# Mutating a minibinder along a strand of curlin

The binder covers a β-strand near the C-terminus of curlin, from Enterobacteriaceae, along with a neighboring patch that includes an N-terminal loop. Every structure here is computed, and every binding outcome is judged from those models rather than measured.

Target sequence: MRGYVLAALLTFTPMGVHAHSNSNEHPDLSSLSAEDYALPDKLNLPRNATNAWIKQNGDGLRADIDQYHTGRNTNAIIQQQGGGHTAEITQLYGNNDLAIISQAGWGNDAEIIQRGSGNAAAISQDGYSNYAKIVQVGNNLAGIKVSQTGVGKTITVKVTHGYTR

Starting binder, 85 residues: DKLFDVLSIHLNVDEEEGRIKAILRMKPISDDPEIVEKFRERLLEKEWVEDIDIFPGEDGEVIADLLLDASTPFDEIMDFFLKEN

Co-folded model of the target and the binder:
């Protein structure tokens, strides 16, 4: 079963300002938030399906989703704003996987690879020339969110579900 | 006051033995000659760290090969690696 790529949409930044966030020293890595887990429902993505959803606003944006032998409740979501971003999501052999890439600024590069079921990953980049890669191989691995703000930040996180060394 | 920029994190989760083998590749943020021993001291303060092996990598990188208690919340481990180290 193969996923699909939605046609690129030109959308506007939603009007609205929240004055809730003051200064926040977030770590580069955390668990996915409740908002992240709710995103497929917010986008009305069918639960009994493999879904690919892409939203792009800007220039020089590349988004690739590859879903191979995936099943129900498997969602790949890419949101890009600004310019020069590259995003790739690869989901292999599984159900109930969630991958979210959200990029703002310029020249950010993000990749999520998931093999197996029940895995969740998100990359959020707001800056310039940042690189992030998440690889999950296994089932029901802990949810991973990489958040990068700034310039030239690099991180690769790989989590496998194995036995002994 | 981070000591290292963490460039990669590999975690191998062994649920049967309740352990995580973690391999970090890191770049020192300063030329402090005590930077590795300071990092080791911070790791030793964590109850979830069971074994520590730190050695040089390529191109001025430092490798940490760690054995961790798998019952520890994932966020707590990652906060240390990326923010608090």
């Amino acid at each position: 079963m193969r996923g699909y790529v939605l046609a690129a949409l030109l959308t506007f930044t939603p009007m609205g300002v929240h004055a809730h966030s003051n200064s926040n020293e977030h770590p580069d890595l955390s668990s996915l938030s409740a908002e992240d887990y709710a995103l497929p429902d917010k986008l009305n993505l069918p639960r009994n399906a493999t879904n690919a959803w892409i939203k792009q606003n800007g220039d020089g944006l590349r988004a690739d989703i590859d879903q191979y032998h995936t099943g129900r409740n498997t969602n790949a979501i890419i949101q890009q704003q600004g310019g020069g971003h590259t995003a790739e999501i690869t989901q292999l052999y599984g159900n109930n996987d969630l991958a979210i890439i959200s990029q703002a600024g310029w020249g950010n590069d993000a990749e999520i690879i998931q093999r197996g079921s029940g895995n969740a990953a998100a990359i959020s980049q707001d800056g310039y020339s940042n690189y992030a890669k998440i690889v999950q191989v296994g089932n029901n691995l802990a949810g991973i969110k990489v958040s990068q703000t700034g310039v030239g930040k690099t991180i690769t996180v790989k989590v496998t579900h194995g036995y002994t060394r | 006051d981070k000591l290292f920029d963490v460039l990669s994190i590999h975690l191998n989760v062994d649920e049967e033995e309740g352990r995580i083998k973690a391999i970090l590749r890191m770049k020192p943020i300063s030329d402090d000659p005590e930077i590795v021993e300071k990092f080791r001291e911070r790791l030793l303060e964590k109850e979830w760290v069971e074994d520590i092996d730190i050695f040089p990598g390529e191109d001025g990188e430092v490798i940490a090969d760690l054995l961790l208690d798998a019952s520890t919340p994932f966020d707590e481990i990652m906060d240390f690696f990326l923010k608090e180290n």

The binder's first strand pairs with target Thr156 through Gly162, and its second helix lies against the neighboring patch. Each candidate is compared with the baseline, meaning the best design so far. Mutated positions always belong to the binder.

## Ile9 to Ser, Leu11 to Met

Both positions hydrogen-bond to the target strand through their backbones, with Ile9 resting on target Ile155 and Leu11 on Val159. Relative to the baseline, predicted binding deteriorates, so the pair is dropped. The candidate cannot be placed reliably. Serine may be too small and polar to cover Ile155, but neither mutation is tested alone.

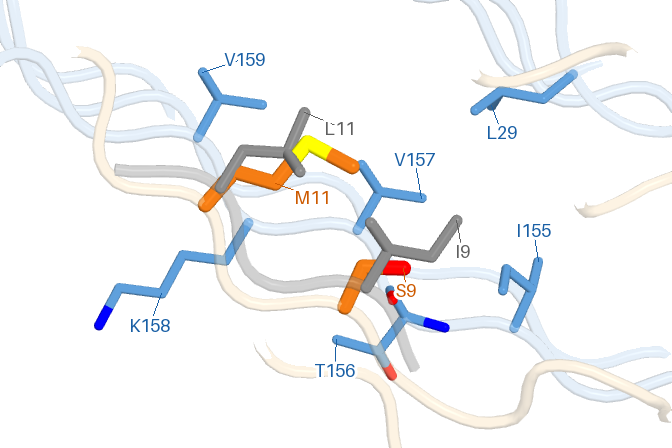
Ile9 to Ser and Leu11 to Met, overlaid on the earlier pose near target Ile155 through Val159, with old side chains gray, new ones orange and target residues blue. These views use one predicted model apiece and draw its polar contacts as dashes; a bond that most other predictions lack is treated as absent in the text.

## Asn12 to Pro

Asn12 hydrogen-bonds to target Thr160. The variant's affinity is estimated to be close to the baseline's, and Asn stays. Proline usually suits strands poorly, but the pose is too uncertain to explain why it is tolerated.

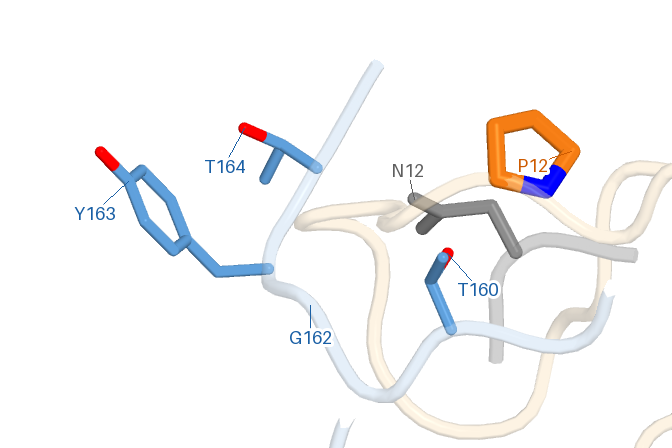
Asn12 to Pro, overlaid on the earlier pose near target Thr160 and Gly162.

## Glu15 to Thr

Glu15, in a loop, lies against target His161 and hydrogen-bonds to it. Given threonine, the model expects essentially unaltered binding, and the baseline stands. Thr15 makes no consistent contact, suggesting that the histidine interaction is dispensable.

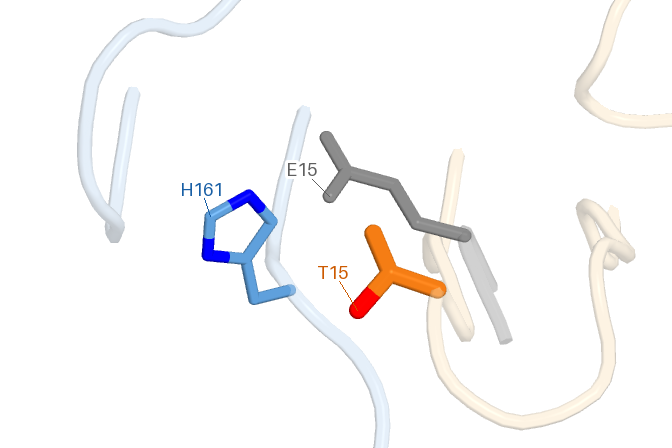
Glu15 to Thr beside target His161.

## Glu15 to Gln

Glutamine keeps the length of the side chain that meets target His161 but removes its charge. Predicted binding stays about level, so Glu remains. The pose is unreliable, though the outcome again suggests that this charge matters little.

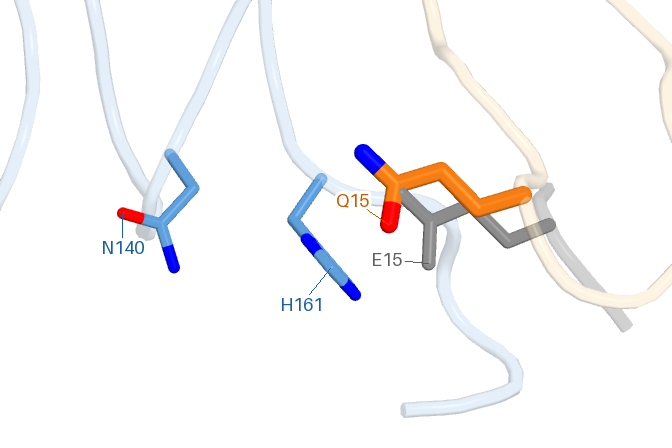
Glu15 to Gln near target Asn140 and His161.

## Asp14 to Lys, Glu17 to Arg, Met78 to Leu

Asp14 rests on target Tyr163 and hydrogen-bonds to the Thr164 backbone, Glu17 grazes Thr164, and Met78 touches Leu29. Estimated affinity is similar to the baseline's, and none is kept. The pose shifts, with Leu78 still on target Leu29 and neither basic residue finding a steady partner. Binder Leu82 also leaves target Asp28. The contacts don't explain why these losses cost so little.

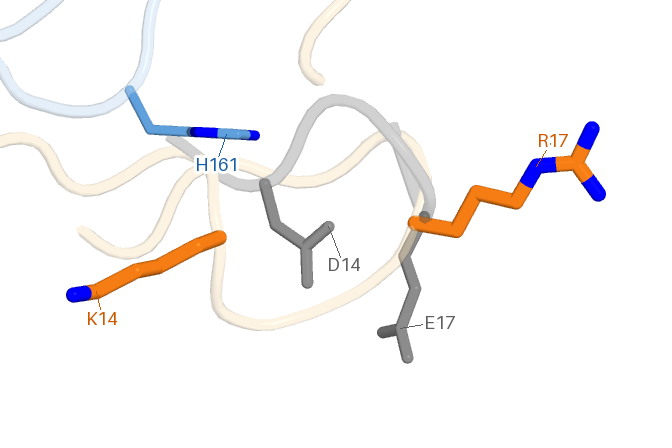
Asp14 to Lys and Glu17 to Arg near target His161, with the old binder laid onto the new pose.

## Asn12 to Tyr, Glu17 to Trp, Leu82 to Met

Asn12 bonds to target Thr160, Glu17 brushes Thr164, and Leu82 sits against Asp28 and Leu29. With these mutations, the model expects greatly improved binding, and all three enter the baseline.

Met82 reaches target Pro27, Leu29 and Ile155, a nonpolar cluster that plausibly suits its flexible side chain. Tyr12 only skims target Thr160 and Thr164, and Trp17 skims Arg165. Binder Leu67 gains contact with target Thr164, while Glu15 lets go of His161. This candidate alone cannot apportion the credit.

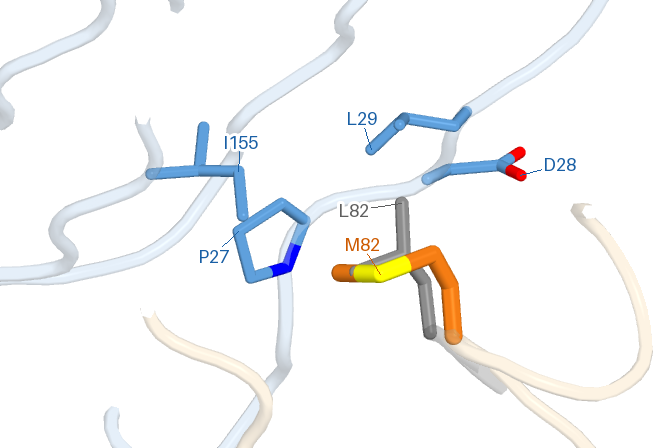
Leu82 to Met among target Pro27, Asp28, Leu29 and Ile155.

## His10 to Gly

His10 lies against target Lys158. Predicted binding weakens, so histidine stays. Gly10 hardly reaches the lysine, although binder Tyr12 settles onto target Thr160. Glycine probably both removes useful packing and makes the pairing strand too flexible.

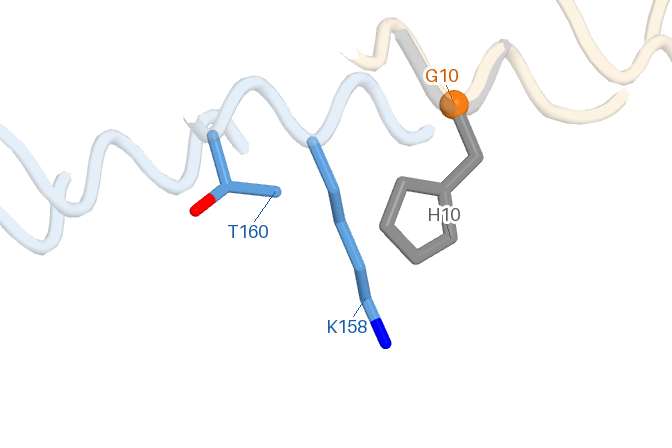
His10 to Gly opposite target Lys158 and Thr160.

## Ser8 to Glu

Ser8 rests on target Thr156. This variant's estimated affinity is higher than the baseline's, and Glu8 is carried forward. It touches the same threonine, so the contacts offer no clear explanation. A longer side chain may simply cover that residue better.

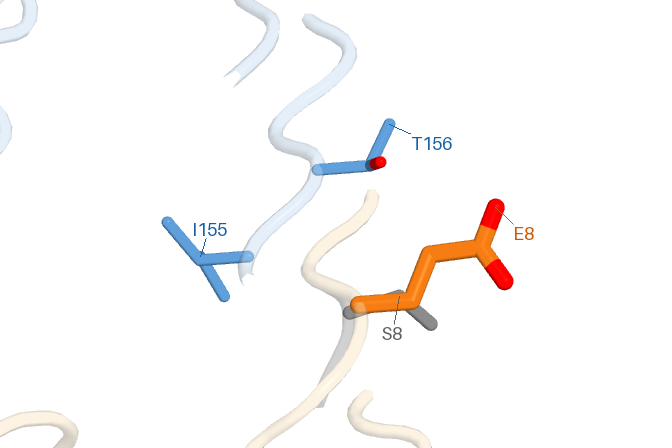
Ser8 to Glu beside target Ile155 and Thr156.

## Ile9 to Trp, Leu11 to Phe, Ala70 to Ile

Ile9 covers target Ile155 and Val157, Leu11 covers Val159, and Ala70 grazes Leu29. The model expects sharply diminished binding, and the set is discarded.

The binder adopts a different pose. Trp9 now pairs with target Thr154 and Thr156, and Phe11 with Thr156 and Lys158, so the strand has slipped by two residues. Ile70 has no stable contact. The aromatic rings may be too bulky for the original register, though their effects aren't separated.

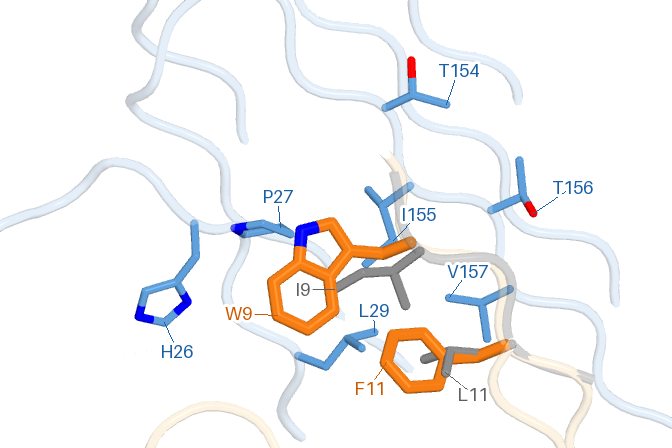
Ile9 to Trp and Leu11 to Phe near target Leu29 and Thr154 through Val157, with the old binder laid onto the new pose.

## Val13 to Asp, Trp17 to Glu

Val13 pairs through its backbone with target Thr160 and Gly162, while Trp17 lightly touches Thr164. Predicted binding deteriorates badly, and both are rejected.

In a shifted pose, Asp13 hydrogen-bonds to target His161 in place of the strand pairing, and Glu17 has no lasting partner. Binder Ile9 loses target Ile155, and Asp14 loses its bonds to Thr164. Aspartate is a poor strand former and may fray this end, but losing tryptophan could contribute too.

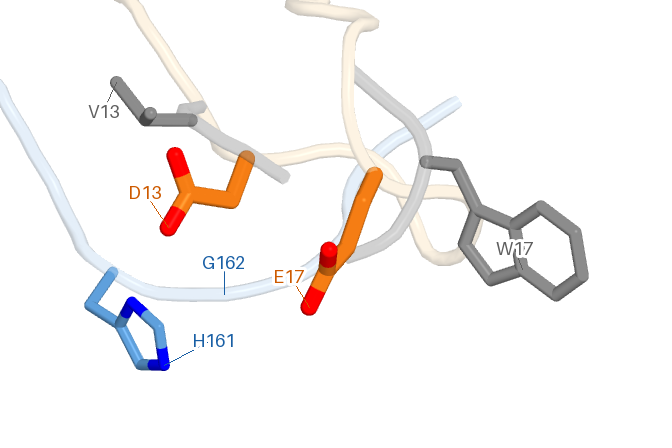
Val13 to Asp and Trp17 to Glu near target His161 and Gly162, with the old binder laid onto the new pose.

## Asp14 to Thr, Glu15 to Leu, Phe74 to Asn

Asp14 engages target Tyr163 and Thr164, Glu15 brushes Asn140, and Phe74 nestles among Leu29, Ser30, Ala142 and Ile144. Estimated affinity is far below the baseline's, so none is retained.

Thr14 and Asn74 make only glancing contacts, and Leu15 makes no steady one. Binder Arg19 and Leu67 leave target Thr164, despite new contacts from His10 and Tyr12. Earlier changes at 14 and 15 were tolerated, so the lost hydrophobic ring at 74 is the main suspect, without being isolated.

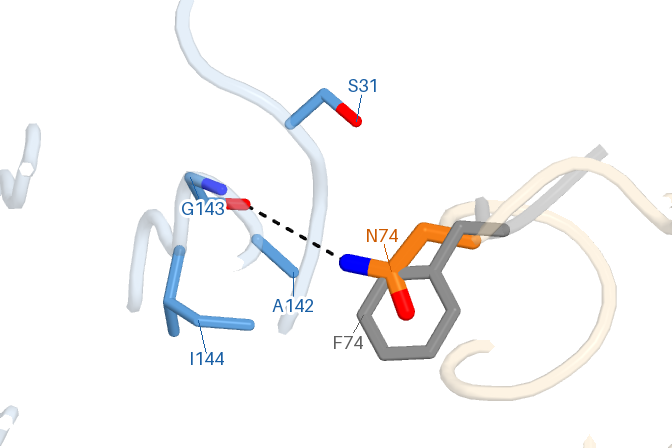
Phe74 to Asn near target Ser31, Ala142 and Ile144, with the old binder laid onto the new pose.

## Tyr12 to Asn

Tyr12 lightly touches target Thr160, His161, Gly162 and Thr164. Given this reversion, the model expects much weaker binding, and tyrosine stays.

Asn12 regains its hydrogen bond to target Thr160 and contacts Gly162, but binder Arg19 and Leu67 lose Thr164. This single mutation shows that Tyr12 matters to the prediction despite its light contacts. Its ring may support the strand and help neighboring residues hold the target's tail.

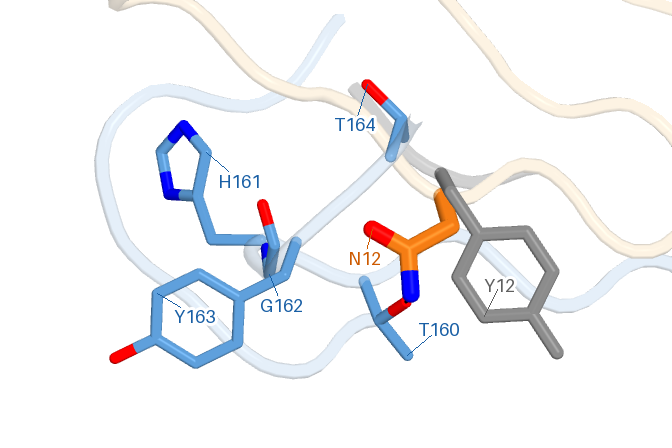
Tyr12 to Asn beside target Thr160 through Thr164.

## Leu11 to Met, Met82 to Tyr

Leu11 sits on target Val159, and Met82 on Ile155. Predicted binding falls steeply, leaving the baseline as it is. Met11 preserves leucine's contacts and Tyr82 touches target Pro27, Leu29 and Ile155, while binder Phe74 loses Ser30. That hardly explains so large a drop, and either mutation could be responsible.

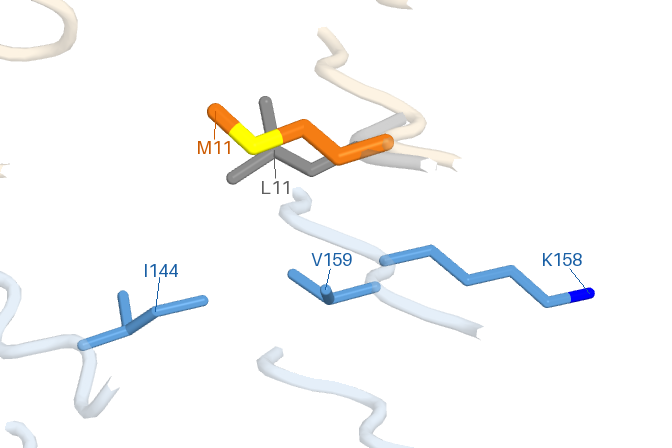
Leu11 to Met near target Ile144, Lys158 and Val159.

## Val13 to Gln, Asp75 to Ser

Val13 pairs with target Thr160 and Gly162, and Asp75 rests on Ser31. Estimated affinity exceeds the baseline's, and both mutations are kept.

Gln13 maintains the pairing, lies against target Leu141 and Ala142, and hydrogen-bonds to the Ala142 backbone. Ser75 stays on target Ser31. Glutamine is longer than aspartate, neutral and more at home in a strand, so its extra reach is a plausible cause, though Ser75 may also help.

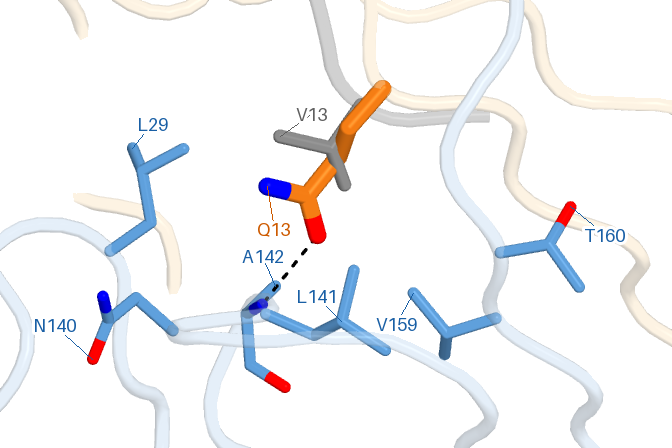
Val13 to Gln near target Leu141, Ala142 and Thr160.

## Tyr12 to Phe

Tyr12 skims target Thr160, Gly162 and Thr164. Without its hydroxyl, the model expects much the same binding, and Tyr remains. Phe12 makes similar light contacts and also brushes target His161, suggesting that the ring is the useful part.

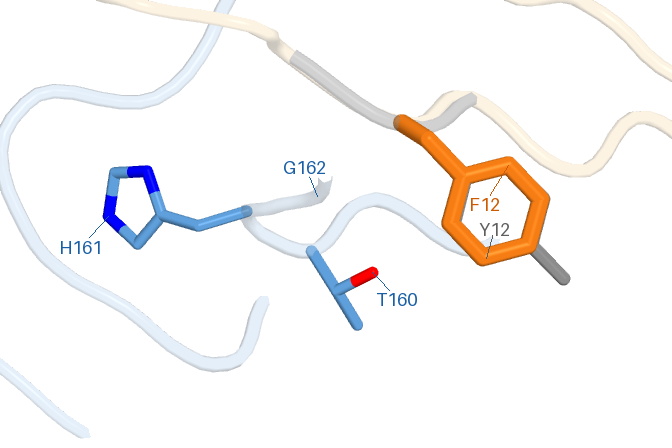
Tyr12 to Phe beside target Thr160, His161 and Gly162.

## Leu11 to Ile

Leu11 covers target Val159 and pairs with Lys158 and Thr160. Predicted binding is essentially unchanged, so Leu stays. Ile11 keeps all these contacts, probably because it offers the same nonpolar volume.

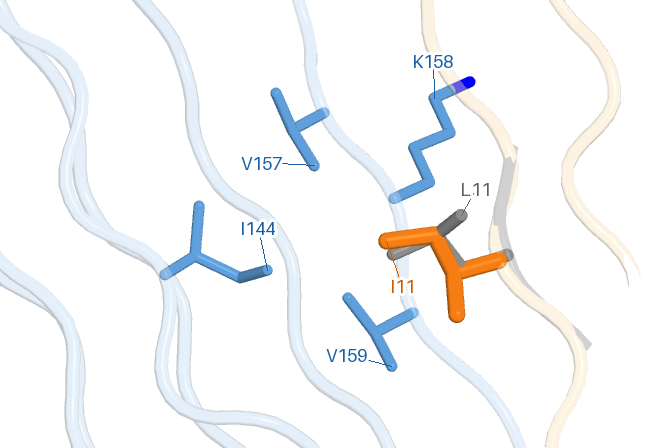
Leu11 to Ile near target Val157, Lys158 and Val159.

## What the predictions favor on this target

The best design carries Ser8 to Glu, Asn12 to Tyr, Val13 to Gln, Glu17 to Trp, Asp75 to Ser and Leu82 to Met. It is predicted to bind far better than the start, with a confidently modelled interface.

Final sequence: DKLFDVLEIHLYQDEEWGRIKAILRMKPISDDPEIVEKFRERLLEKEWVEDIDIFPGEDGEVIADLLLDASTPFSEIMDFFMKEN

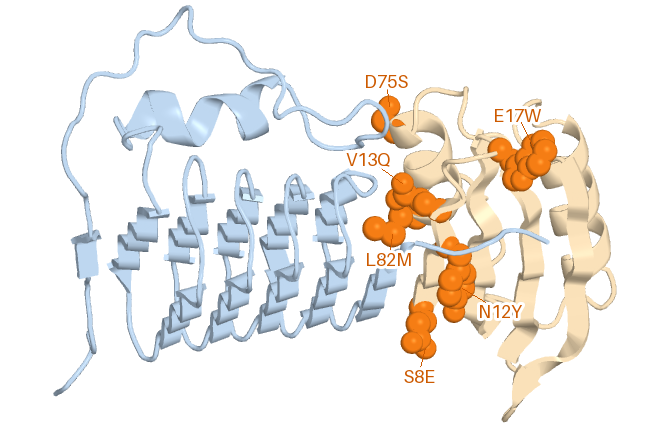
The final complex, with the target pale blue, the binder pale orange and side chains that differ from the start as orange spheres.

The predictions favor a binder strand paired in register with target Thr156, Lys158, Thr160 and Gly162. Medium aliphatic side chains, Ile at 9 and Leu or Ile at 11, cover target Ile155, Val157 and Val159. Glu is preferred to Ser at 8, His to Gly at 10, and an aromatic ring to Asn at 12. Gln13 reaches the target's Ala142 backbone, and Asp14 bonds to Thr164, while position 15 appears permissive.

On the helix, the favored design puts Phe74 against target Leu29, Ala142 and Ile144, and Met82 against Ile155. The clearest things to avoid are Gly10 and Asn12. Ser9, Met11, aromatics at 9 and 11, Asp13, Asn74 and Tyr82 also warrant caution, though each appears only in combinations predicted to weaken binding.